Client: The target is a putative DsbA family dithiol-disulfide isomerase from Rhodobacterales: MKSPVLTIDFFHDAVCGWCFVMSPKLRKLAAEFPIRVRHRTFVLQDSPAKLAATFGSAEKAKSVILGHWERCAEHDEGGRINVEGMRRQRFPYPTGLLNAKACKAAELQAGDARHWDYFDAVQVAHLTENRNIADETALLDAALSCGLDAGRLRKDMHSAEVAQLVSRDRQLAASWRISAVPTLAVSGGKWQLRHGSLSQMRAELALFVSYEQA

The starting binder is a nanobody: QVQLVESGGGPVEAGGSLRLSCAASGRTFSIYSMAWFRQAPGKEREFLSVLDLGFGDKSIADSVKGRFTMSRDPAKITVYLQMNGLKPEDTAVYYCAAAPSHNWYFPKYGKGYADWGQGTQVTVSS

Where do they meet?

Consultant: Numbering each chain sequentially, with no antibody scheme, the target's site includes helical residues Trp18, His68, Arg71 and His75, strand residues Lys190 to Gln192, and a loop from Arg194 to Ser197. All three of the nanobody's CDR loops reach it. The structures and outcomes here are a structural model's predictions, plausible but untested.

Client: Each step makes one change to the parent, the best design so far. What about Thr28 to Ile in CDR1, where the backbone hydrogen-bonds to target Arg194?

Consultant: It is predicted to impair binding. The backbone bond survives and binder Phe29 gains contact with target Phe208, so the contacts don't explain the loss.

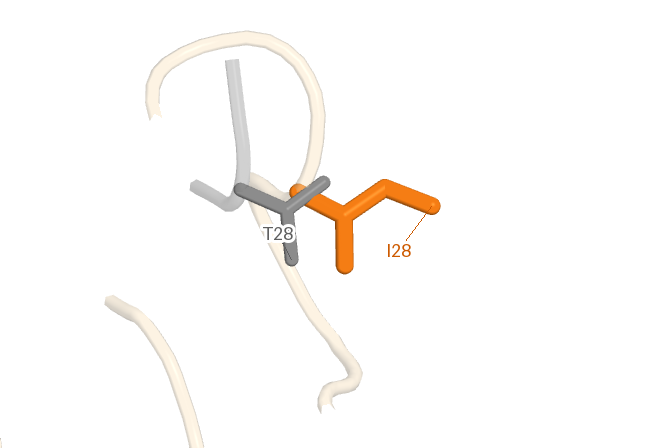
Thr28 to Ile, with no target residue near enough to draw; close-ups show the old side chain in gray, the new in orange and target residues in blue. Dashes in these pictures mark polar contacts in a single prediction; only those that persist from model to model count as bonds in the text.

Client: His102 in CDR3 lies against target Trp18 and His195. It hydrogen-bonds to the side chain and backbone of His195, and through its own backbone to Arg71. What does His102 to Tyr do?

Consultant: The prediction is severely impaired binding, with no reliable pose. The larger ring may not fit this closely surrounded spot.

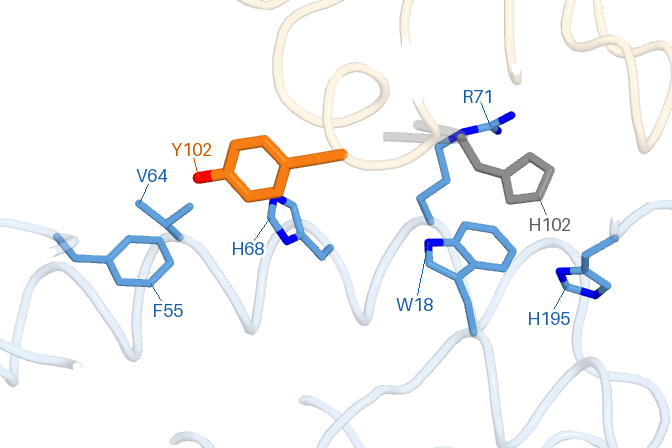
His102 to Tyr, laid onto the parent's pose, with target Trp18, His68, Arg71 and His195.

Client: And Ala99 to Ser, in CDR3? The alanine makes no lasting contact with the target.

Consultant: That is predicted to improve binding, and it joins the parent. Serine makes no lasting contact either, so any benefit is probably indirect, perhaps through its hydroxyl steadying the loop.

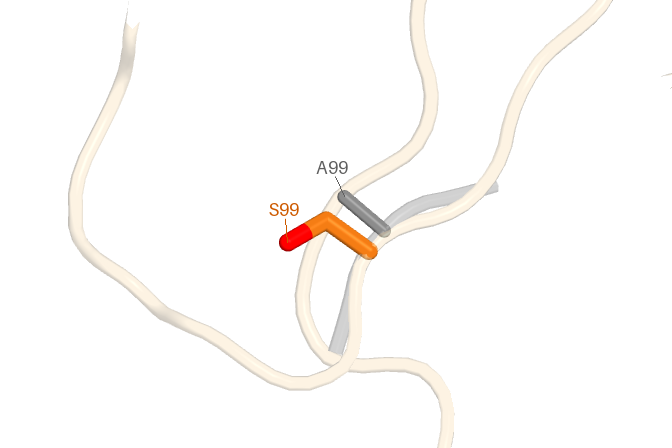
Ala99 to Ser, with no target residue near enough to draw.

Client: What about His102 to Leu, replacing the ring that touches target Trp18 and hydrogen-bonds to His195?

Consultant: Predicted binding improves, so Leu102 is carried forward. It keeps the packing on Trp18 and His195 and the backbone bond to Arg71, but gives up both bonds to His195. Binder Tyr32 trades contact with His195 for a hydrogen bond to target Gln192, binder Pro100 meets target Ala180, and binder Asn103 loses its bond to target His68. A compact nonpolar fit seems worth more here than histidine's hydrogen bonds.

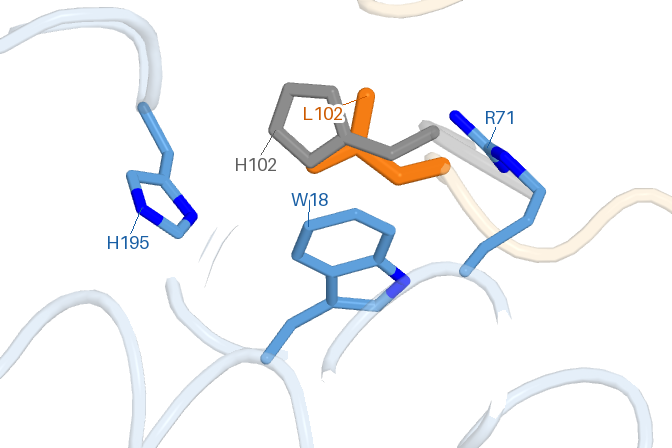
His102 to Leu, with target Trp18, Arg71 and His195.

Client: Next door, Ser101 only grazes target Ala180. How does Ser101 to Met fare?

Consultant: It is predicted to impair binding sharply, and no dependable pose emerges. There may be no room for a long side chain, or the loop may need serine to hold its shape.

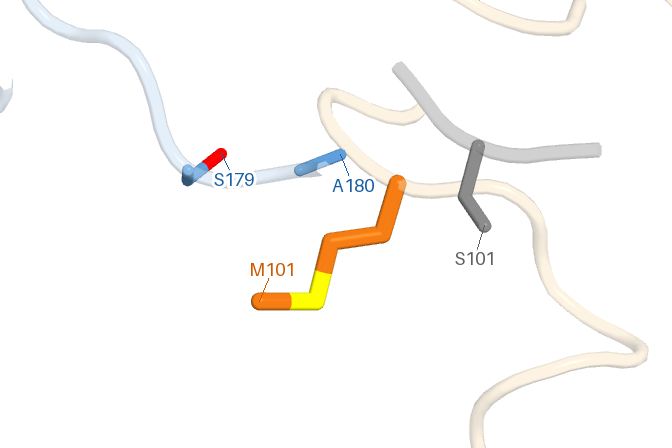
Ser101 to Met, with target Ser179 and Ala180.

Client: In CDR2, Asp57 forms a salt bridge with target Arg71 and a hydrogen bond with His75, close to the similarly charged Glu74. What of Asp57 to Tyr?

Consultant: Binding is predicted to be heavily impaired, again with an uncertain pose. Tyrosine is bulky and cannot form the salt bridge, which probably outweighs any relief from repulsion by Glu74.

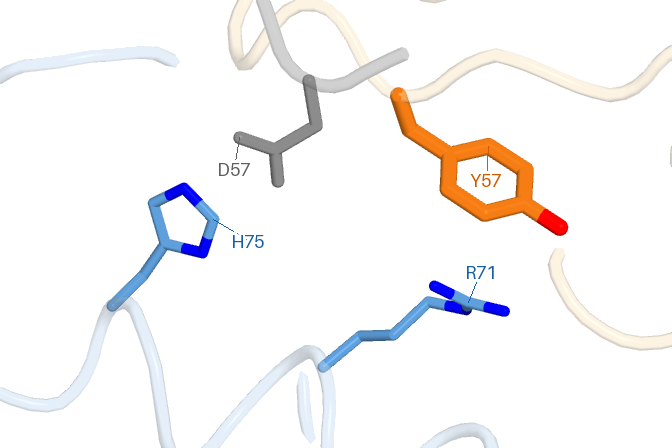
Asp57 to Tyr, with target Arg71 and His75.

Client: Tyr105 in CDR3 rests on the target's Phe55. What happens with Tyr105 to Thr?

Consultant: The model predicts greatly impaired binding. Threonine has no stable contact with the target, and is probably too short to replace the packing between two aromatic rings.

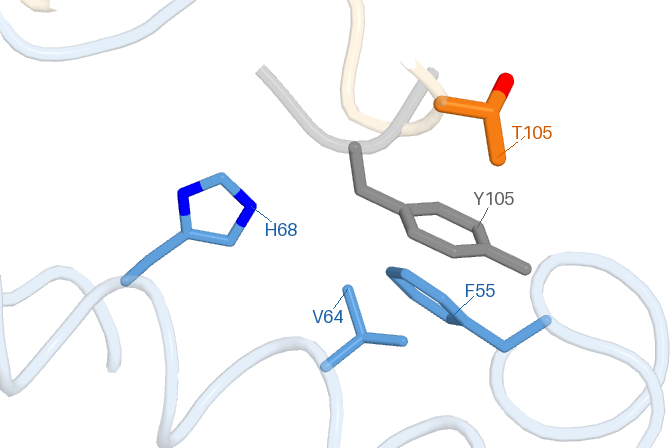
Tyr105 to Thr, with target Phe55, Val64 and His68.

Client: And Tyr32 to Gln, in CDR1? The tyrosine hydrogen-bonds to target Gln192 and leans on Arg194.

Consultant: This change is predicted to improve binding and enters the parent. Glutamine exchanges those contacts for a hydrogen bond to the backbone of target His195, while binder Asp52 loses its salt bridge with target Arg71. A slim, flexible amide may suit the loop's exposed backbone better than a ring does.

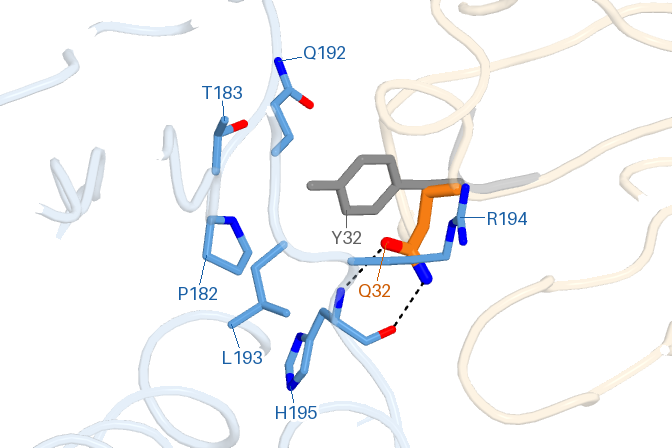
Tyr32 to Gln, with target Gln192, Arg194 and His195 among the residues drawn.

Client: Asn103 in CDR3 hydrogen-bonds to target Trp18 and sits against His68. What does Asn103 to His do?

Consultant: It impairs predicted binding. Histidine holds no steady contact, and binder Leu102 loses its backbone bond to target Arg71 and its packing on His195. The ring may be too big, nudging the loop out of place.

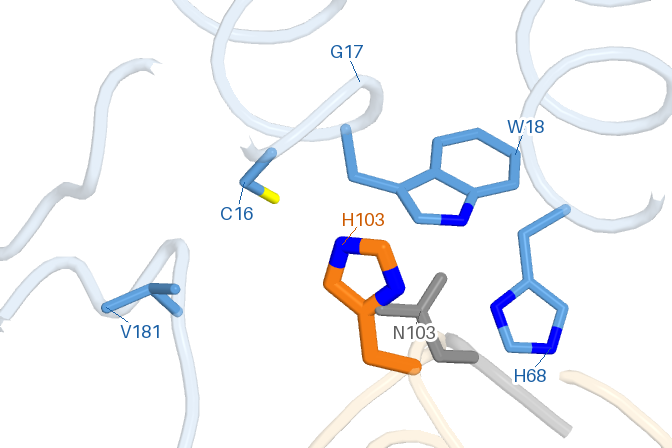
Asn103 to His, with target Trp18, His68 and neighboring residues.

Client: How about Leu102 to Arg? The leucine packs against target Trp18 and His195, with its backbone bonded to Arg71.

Consultant: Expect impaired binding, so leucine stays. Arginine still touches Trp18 and makes hydrogen bonds to His195, but loses the packing on His195 and the bond to Arg71. Its length, and a positive charge near Arg71, may both count against it.

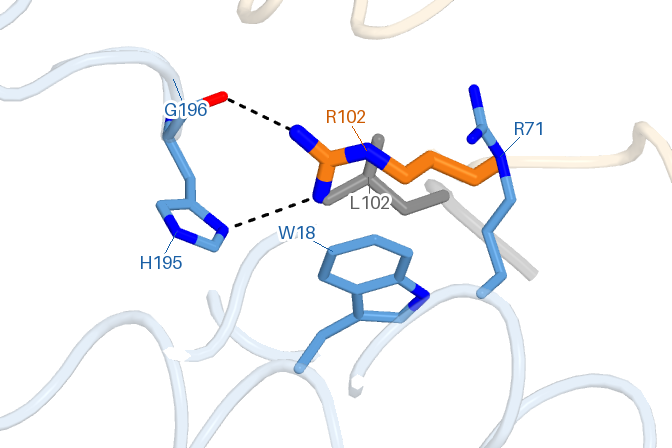
Leu102 to Arg, with target Trp18, Arg71, His195 and Gly196.

Client: The binder's own Phe55, in CDR2, contacts target Trp18, His75, His195 and Gly196. What about Phe55 to Gln?

Consultant: That is predicted to impair binding. Glutamine keeps most of the packing and hydrogen-bonds to His75 and His195, while binder Leu102 picks up target Pro182. The new bonds apparently cannot replace a broad nonpolar face among the target's rings.

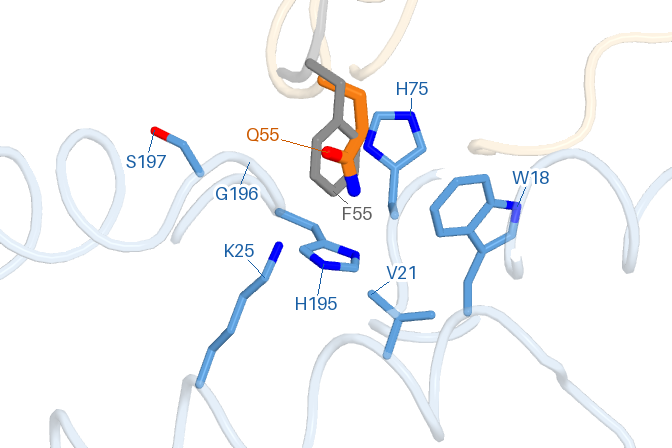
Binder Phe55 to Gln, with target Trp18, His75, His195 and Gly196 among the residues drawn.

Client: Phe29 in CDR1 lies on target Trp191 and Gln192. How does Phe29 to Glu turn out?

Consultant: Predicted binding is impaired. Glutamate touches the same pair, and binder Arg27 gains a hydrogen bond to the backbone of target Lys190. Still, a charged group is probably a poorer partner for tryptophan than a phenyl ring.

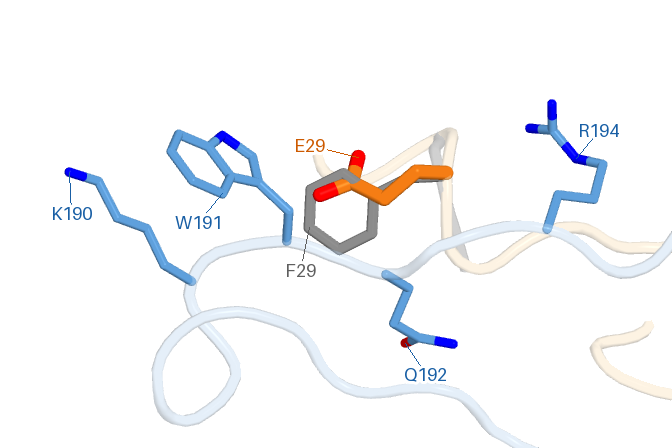
Phe29 to Glu, with target Lys190, Trp191, Gln192 and Arg194.

Client: And Phe29 to Tyr, at that same contact with target Trp191 and Gln192?

Consultant: It is predicted to impair binding drastically. Tyrosine loses Trp191 and merely brushes Gln192. Being aromatic seems insufficient, perhaps because the added hydroxyl has neither room nor a partner.

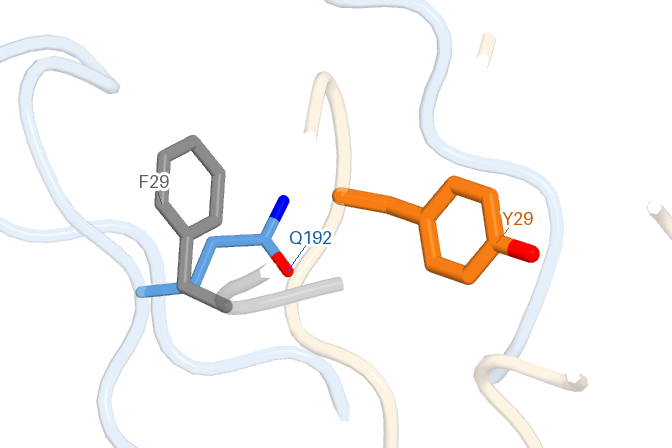
Phe29 to Tyr, with the parent laid onto the new pose and target Gln192 drawn.

Client: What about Asn103 to Asp, where the amide bonds to target Trp18 and touches His68?

Consultant: Predicted binding is essentially unchanged, and the parent keeps asparagine. Aspartate preserves both contacts. It has nearly the same shape and can also accept a hydrogen bond from tryptophan, which likely makes the two interchangeable.

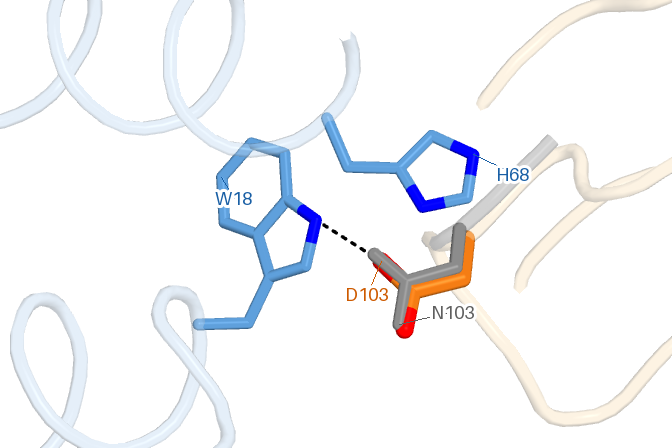
Asn103 to Asp, with target Trp18 and His68.

Client: And Asn103 to Leu, beside the same target Trp18 and His68?

Consultant: Here the prediction is impaired binding. Leucine makes no steady contact, binder Asp57 and Leu102 lose their links to target Arg71, and binder Tyr105 leaves target Phe55. With the histidine and aspartate results, this suggests that a small hydrogen-bond acceptor here helps seat the wider interface.

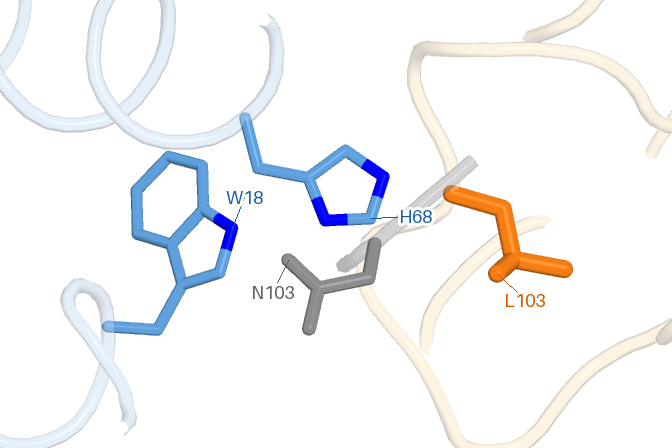
Asn103 to Leu, with target Trp18 and His68.

Client: What does Leu102 to Tyr do, given leucine's packing on target Trp18 and His195 and its backbone bond to Arg71?

Consultant: It is predicted to impair binding. In this parent tyrosine does find a pose, touching both rings and hydrogen-bonding to His195. However, the bond to Arg71 goes, as does binder Asn103's bond to Trp18. As with arginine, extra bulk seems to disturb the loop.

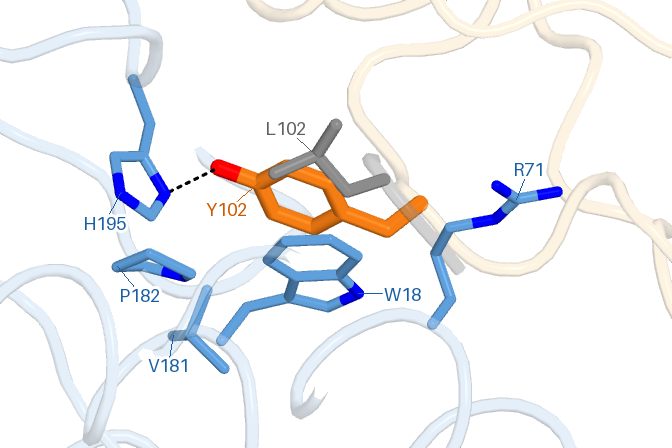
Leu102 to Tyr, with target Trp18, Arg71, Val181, Pro182 and His195.

Client: Which design is best overall?

Consultant: The one combining Ala99 to Ser, His102 to Leu and Tyr32 to Gln. Together they are predicted to improve binding greatly over the start, with a confidently modelled interface.

Its sequence is: QVQLVESGGGPVEAGGSLRLSCAASGRTFSIQSMAWFRQAPGKEREFLSVLDLGFGDKSIADSVKGRFTMSRDPAKITVYLQMNGLKPEDTAVYYCAASPSLNWYFPKYGKGYADWGQGTQVTVSS

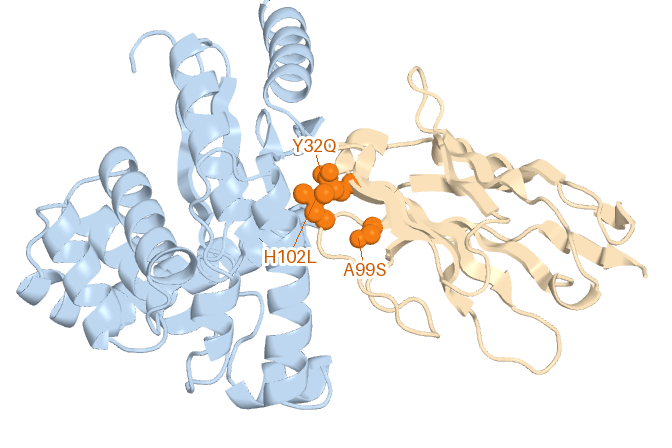
The final complex, with the target in pale blue, the binder in pale orange and the changed side chains as orange spheres.

Client: So what does this target want from a binder?

Consultant: The predictions favor nonpolar side chains against its rings. On the binder, that means compact Leu102 and aromatic Phe55 against target Trp18 and His195, Phe29 on target Trp191, and Tyr105 on target Phe55, Val64 and His68.

They also favor precisely placed polar groups: Asp57 for target Arg71 and His75, Asn or Asp at 103 for target Trp18, and Gln32 for the backbone of target His195. Backbone bonds from binder Thr28 and Ile31 to target Arg194, and from Leu102 to Arg71, complete the core. Serine is preferred at 99 and 101, though neither makes much contact.

They argue against bulky replacements at binder positions 57, 101, 102 and 103, leucine at 103, isoleucine at 28 and shrinking Tyr105. They also disfavor making either interface phenylalanine more polar. Extra hydrogen bonds do not appear to pay when they cost close packing or shift CDR3.